Scientist: Which surface does this nanobody cover on its target, a bacterial C_GCAxxG_C_C family protein?

The target sequence is: MINHEEKAHELFKQGYNCAQSVFAAFCDVTGIDFETAIKLTSGFGAGMGGMRDTCGAVTGMFMVADMLYGYTDPQATAEKAAHYATIRKLAEQFREENQSLMCRDLLAFCKKAQQPMERTDAYYAERPCTRLVMDAARLLDNLIAERGLNK

The starting nanobody is: QVQLQESGGGLVQAGGSLRLSCAASGTTSNIPYMGWYRQAPGKEREFVATISRFGSITYADSVKGRFTISRDNAKNTVYLQMNSLKPEDTAVYYCAVFRRRQSGLPKLEVYWGQGTQVTVSS

Colleague: It covers a mostly helical patch running from target H4, D28 and V29 to D141, I144, A145 and G148. Numbering is sequential along each chain, with no antibody scheme. All structures and binding outcomes here are computed, and none has been measured.

Scientist: The first variant changes the binder's Y to L at position 33, T to V at 58 and L to P at 105. Is it predicted to be a stronger binder than the start, or a weaker one?

Colleague: A stronger one, so it becomes the running best. In CDR1, L33 only grazes target I144, giving up tyrosine's hydrogen bonds to H4 and D141. In CDR2, V58 settles against target D141, while P105 in CDR3 leaves T72. Binder S52 and S56 gain hydrogen bonds to target D28. No single substitution can take the credit.

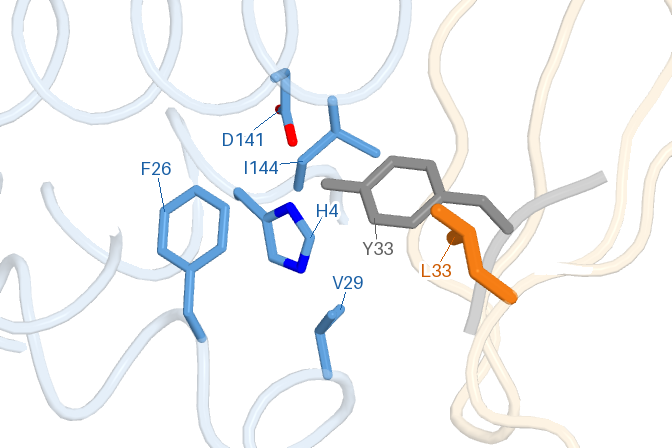
Y to L at position 33, with the old side chain gray, the new one orange and target residues, including H4, D141 and I144, blue. In every panel, a dashed line is a polar contact in that particular model; only those that persist from model to model count as bonds in the text.

Scientist: Does R to Y at position 100, in CDR3, compromise predicted recognition?

Colleague: Yes, severely, with no reliable binding pose left. R100 hydrogen-bonds to the backbone of target V29 and T30. A rigid aromatic ring may fit poorly where the flexible arginine lies.

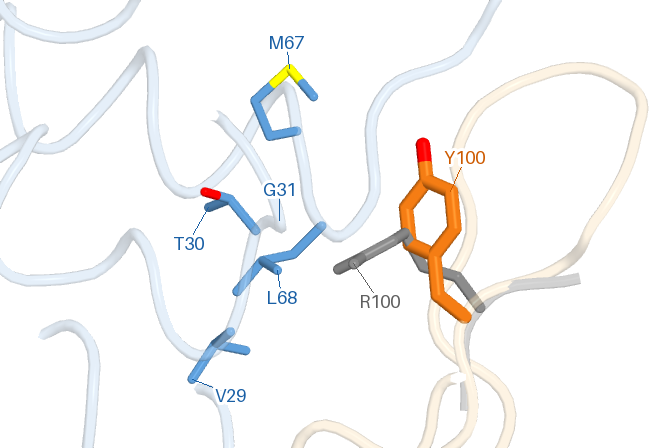
R to Y at position 100, laid onto the earlier pose near target V29, T30 and L68.

Scientist: Are P to I at position 32, S to D at 56 and R to I at 100 together predicted to strengthen or weaken binding?

Colleague: To weaken it greatly, leaving the placement uncertain. Binder P32 only brushes the target, but S56 hydrogen-bonds to target I2, K7 and D28. Aspartate there could repel D28, and isoleucine cannot make arginine's side-chain bonds. Their separate effects are unknown.

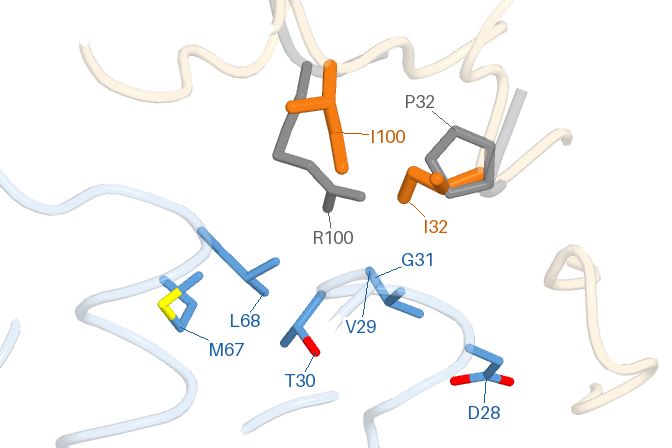
R to I at position 100 and P to I at 32, laid onto the earlier pose near target D28, V29 and T30.

Scientist: What is your verdict on R to L at position 100, P to L at 106 and V to I at 110: help, hindrance or neither?

Colleague: A major predicted hindrance, with no dependable pose. Binder P106 lightly touches target M67, L68 and T72, and V110 rests on G148. Replacing proline may loosen CDR3, and isoleucine may crowd the helix, but I cannot single out a cause.

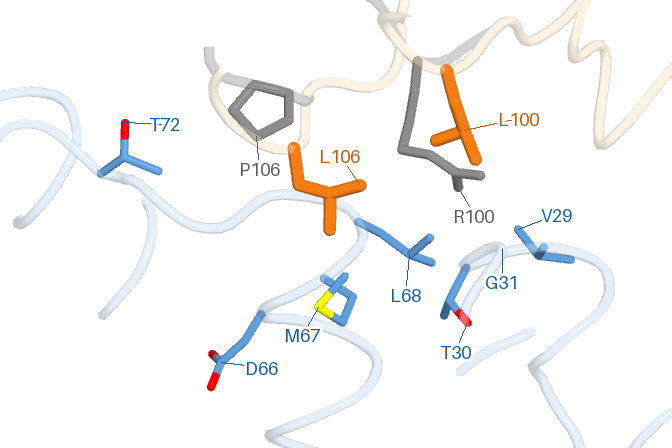
R to L at position 100 and P to L at 106, laid onto the earlier pose near target T30, M67 and L68.

Scientist: Should I expect L to A at position 33, R to K at 53 and F to S at 98 to leave binding intact?

Colleague: Expect a change much for the worse, and no credible pose. Binder F98 lies against target I144 and G148, while L33 skims I144 and R53 skims D28. Shrinking both hydrophobic side chains plausibly uncovers I144, though the substitutions are not separated.

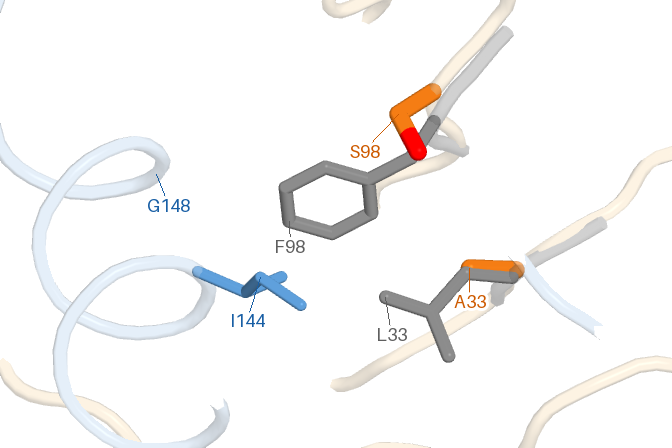
F to S at position 98 and L to A at 33, laid onto the earlier pose near target I144 and G148.

Scientist: Does P to N at position 32 weaken the predicted interaction?

Colleague: No, it is essentially unaffected, so the running best keeps proline. Asparagine turns a glancing contact into hydrogen bonds with the backbone of target D28 and V29. However, binder K107 loses its salt bridge to target E79, which may offset the gain.

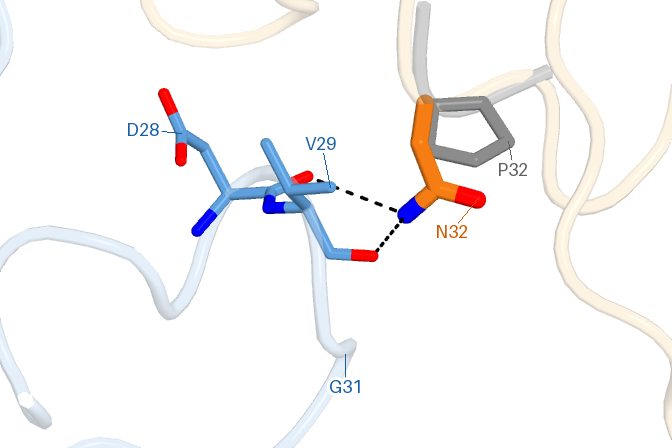
P to N at position 32, near target D28, V29 and G31.

Scientist: With R to H at position 53, K to R at 107 and L to R at 108, is the predicted binder stronger or weaker?

Colleague: Far weaker, with no trustworthy pose. In the running best, K107 pairs with target E79, and L108 nestles against target L68 and Y69, with a backbone hydrogen bond to L68. A charge may suit that hydrophobic spot badly, although the other substitutions could contribute.

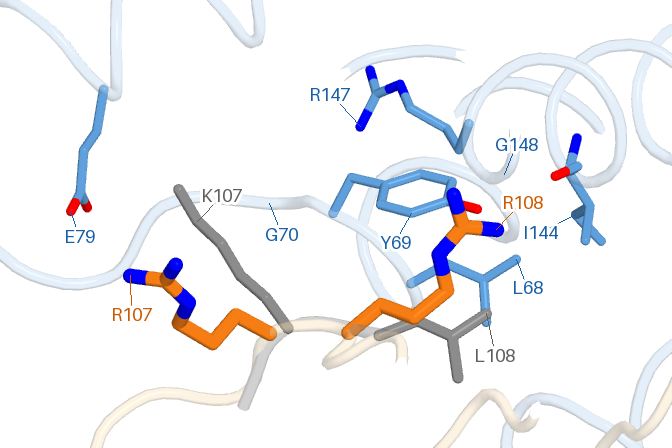
L to R at position 108 and K to R at 107, laid onto the earlier pose near target L68, Y69 and E79.

Scientist: Does G to M at position 55 compromise recognition in the predictions?

Colleague: No, recognition is about the same, and glycine stays. This CDR2 residue grazes target M1 and I2, and methionine merely grazes I2, so the added bulk apparently finds little to grip.

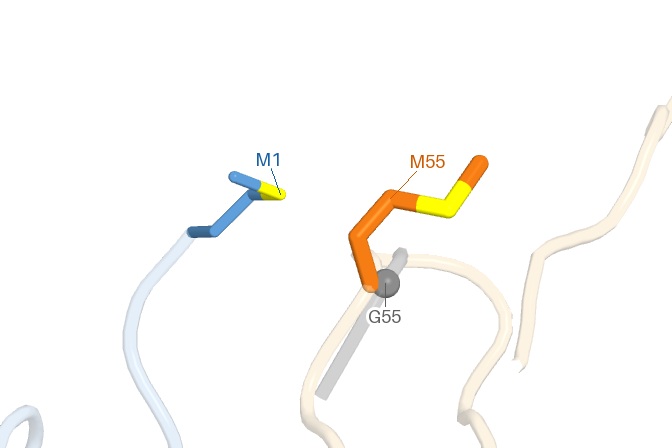
G to M at position 55, near target M1.

Scientist: Is S to M at position 52 predicted to strengthen or weaken binding?

Colleague: To weaken it sharply, with no convincing pose. Binder S52 sits against target D28 and hydrogen-bonds to it. Methionine lacks the hydroxyl and probably needs more room than this spot offers.

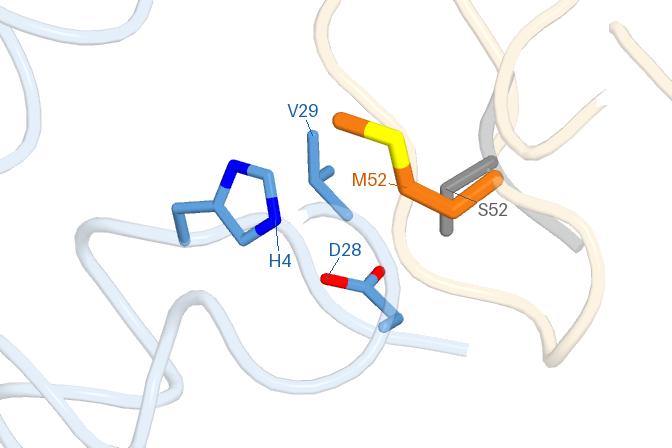
S to M at position 52, near target H4, D28 and V29.

Scientist: And your verdict on F to G at position 54?

Colleague: A predicted help, making this the running best. The phenylalanine leans on target D28, whereas glycine hardly reaches K7 and D28. Binder S56 gains a hydrogen bond to target H4. Removing a greasy ring from beside a carboxylate may let CDR2 settle better.

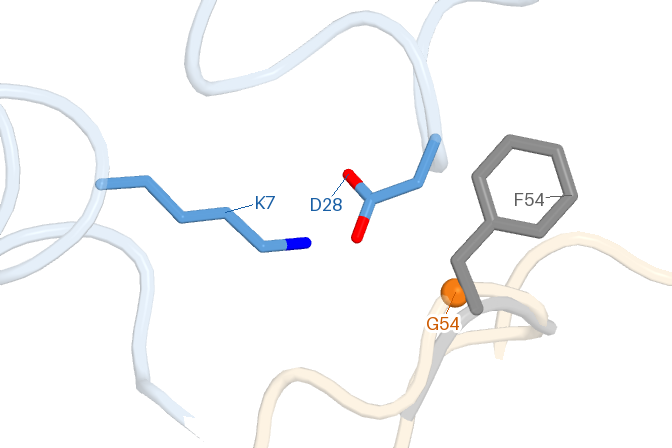
F to G at position 54, near target K7 and D28.

Scientist: Should I expect S to G at position 56 to leave binding intact, or change it?

Colleague: Expect it to become much worse. Binder S56 hydrogen-bonds to target H4, K7 and D28, while glycine retains only faint contact with I2 and D28. The hydroxyl appears to anchor the loop.

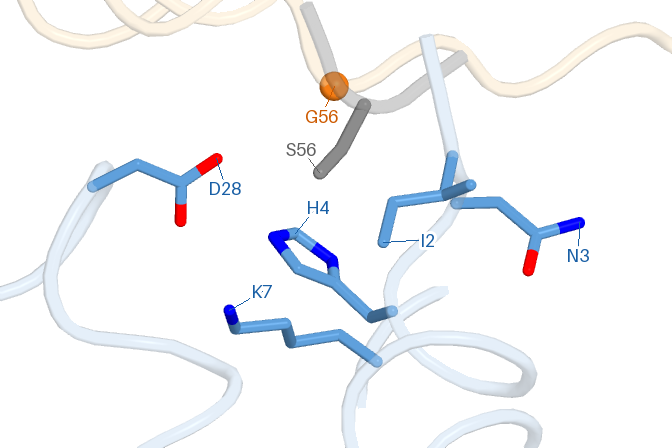
S to G at position 56, near target H4, K7 and D28.

Scientist: Does L to F at position 33 weaken the interaction?

Colleague: No, the predicted interaction tightens greatly, and this becomes the running best. Leucine scarcely reaches target I144, but phenylalanine spans H4, V29 and I144, apparently filling the space between them. Binder G54 gains a backbone hydrogen bond to target D28, and S56 trades K7 and D28 for D141 and the H4 backbone.

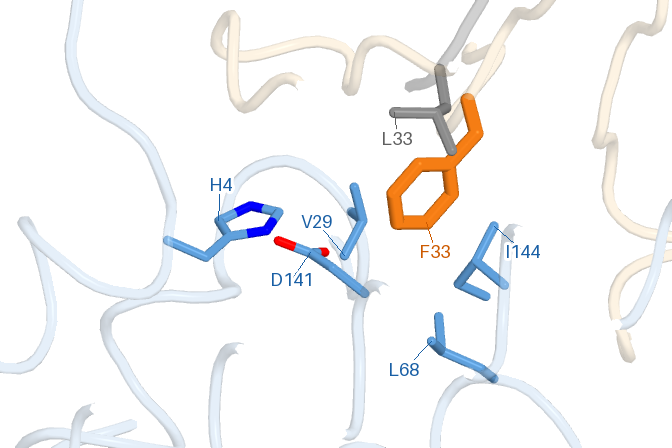
L to F at position 33, near target H4, V29 and I144.

Scientist: Does S to T at position 56 give a stronger predicted binder or a weaker one?

Colleague: A much weaker one, which cannot be placed reliably. Binder S56 fits against target N3 and H4 while bonding to H4 and D141. Threonine keeps the hydroxyl, so its extra methyl probably crowds the site or misdirects those bonds.

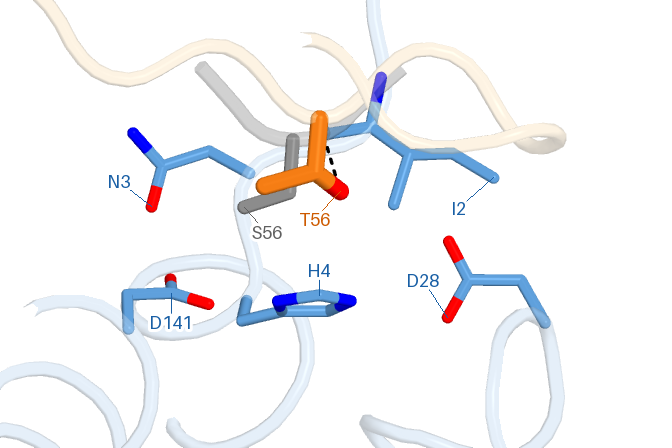
S to T at position 56, near target N3, H4 and D141.

Scientist: Do F to Y at position 33, R to L at 100 and P to L at 105 compromise predicted recognition?

Colleague: No, it is about level, and the running best stands. Binder Y33 still covers target V29 and I144, exchanging contact with H4 for a hydrogen bond to D141. L100 gives up arginine's hydrogen bonds but meets target L68, and L105 remains peripheral. Arginine at 100 is therefore replaceable, at least in this combination.

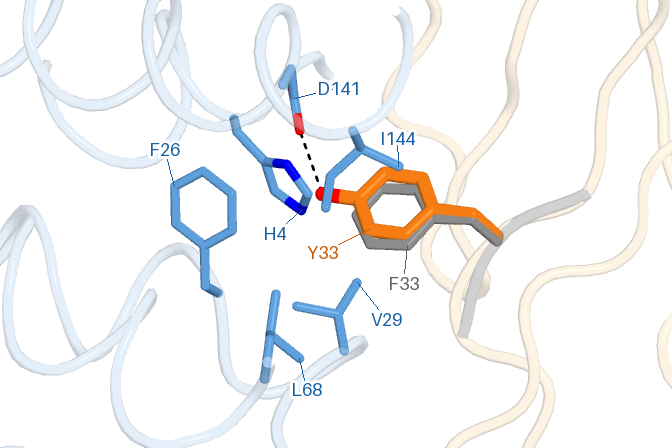
F to Y at position 33, near target V29, D141 and I144.

Scientist: Are G to R at position 54, I to L at 57 and F to Y at 98 predicted to strengthen or weaken binding?

Colleague: To weaken it markedly, with no secure pose. The backbones of binder G54 and I57 bond to target D28 and N3 respectively, and F98 covers I144. Arginine could displace CDR2, or tyrosine's hydroxyl could disturb the hydrophobic contact.

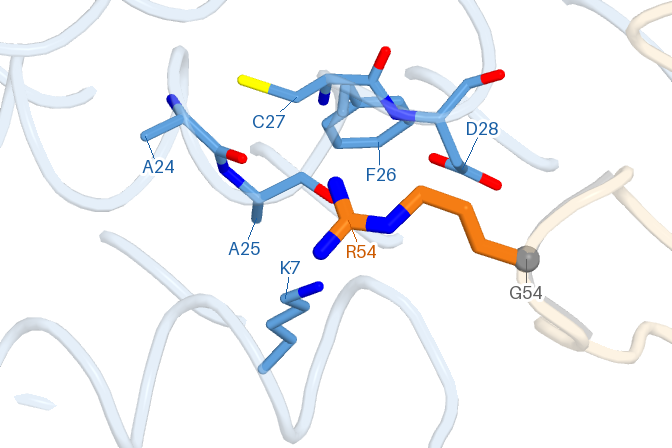
G to R at position 54, laid onto the earlier pose near target K7, A25 and D28.

Scientist: What is your verdict on G to Q at position 54, G to N at 55 and F to Y at 98?

Colleague: A large predicted hindrance, with the pose unresolved. Losing both glycines may strain the turn beside target D28. This variant and the previous one both add bulk at 54 and tyrosine at 98, so I cannot tell those effects apart.

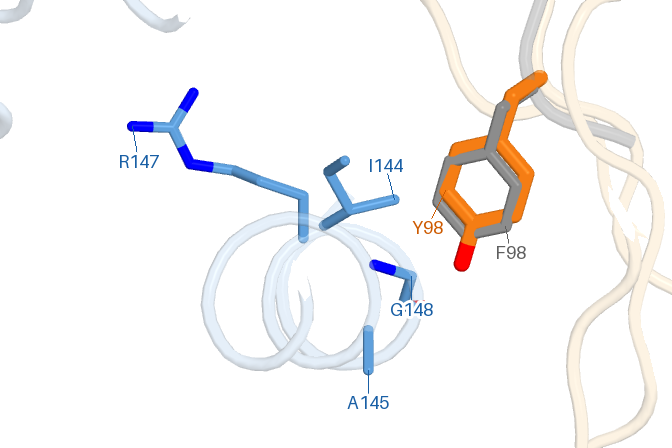
F to Y at position 98, near target I144, A145 and G148.

Scientist: Should I expect R to E at position 53 to leave binding intact?

Colleague: Expect a steep decline, without a believable pose. Binder R53 rests against target D28, so glutamate would likely put two negative charges side by side.

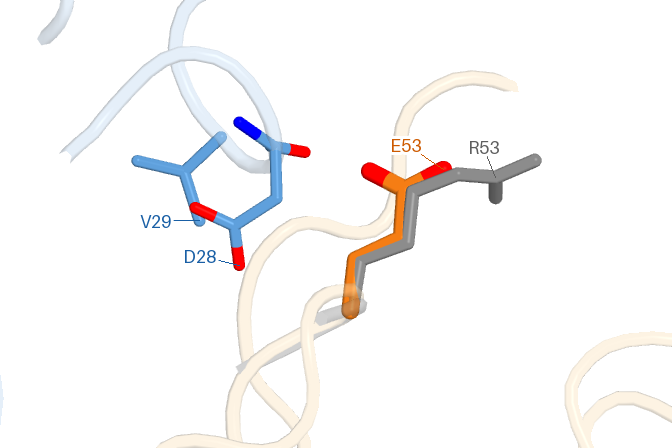
R to E at position 53, laid onto the earlier pose near target D28 and V29.

Scientist: Which design is best overall, and what does this target want?

Colleague: The best carries Y to F at position 33, F to G at 54, T to V at 58 and L to P at 105. It is predicted to bind far better than the start, with a confidently modelled interface.

Its sequence is: QVQLQESGGGLVQAGGSLRLSCAASGTTSNIPFMGWYRQAPGKEREFVATISRGGSIVYADSVKGRFTISRDNAKNTVYLQMNSLKPEDTAVYYCAVFRRRQSGPPKLEVYWGQGTQVTVSS

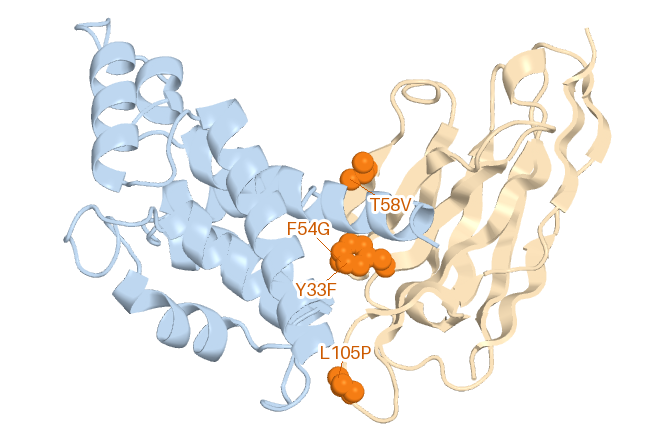
The whole final complex, with the target pale blue, the binder pale orange and side chains that differ from the start as orange spheres.

Colleague: The predictions favor an aromatic ring at binder position 33, against target V29 and I144. In CDR2 they favor small residues: serine at 52 and glycine at 54 bonding to target D28, and serine at 56 bonding to H4 and D141. Binder F98 on target I144 and L108 on L68 and Y69 look worth keeping, though neither is changed alone. Framework Y37, F47 and W112 cover the target's A145 to L149 stretch but are untested. Binder positions 32 and 55 show some tolerance.

The predictions argue against negative charge at 53, bulk at 52 or 54, tyrosine at 100, and even a modest departure from serine at 56.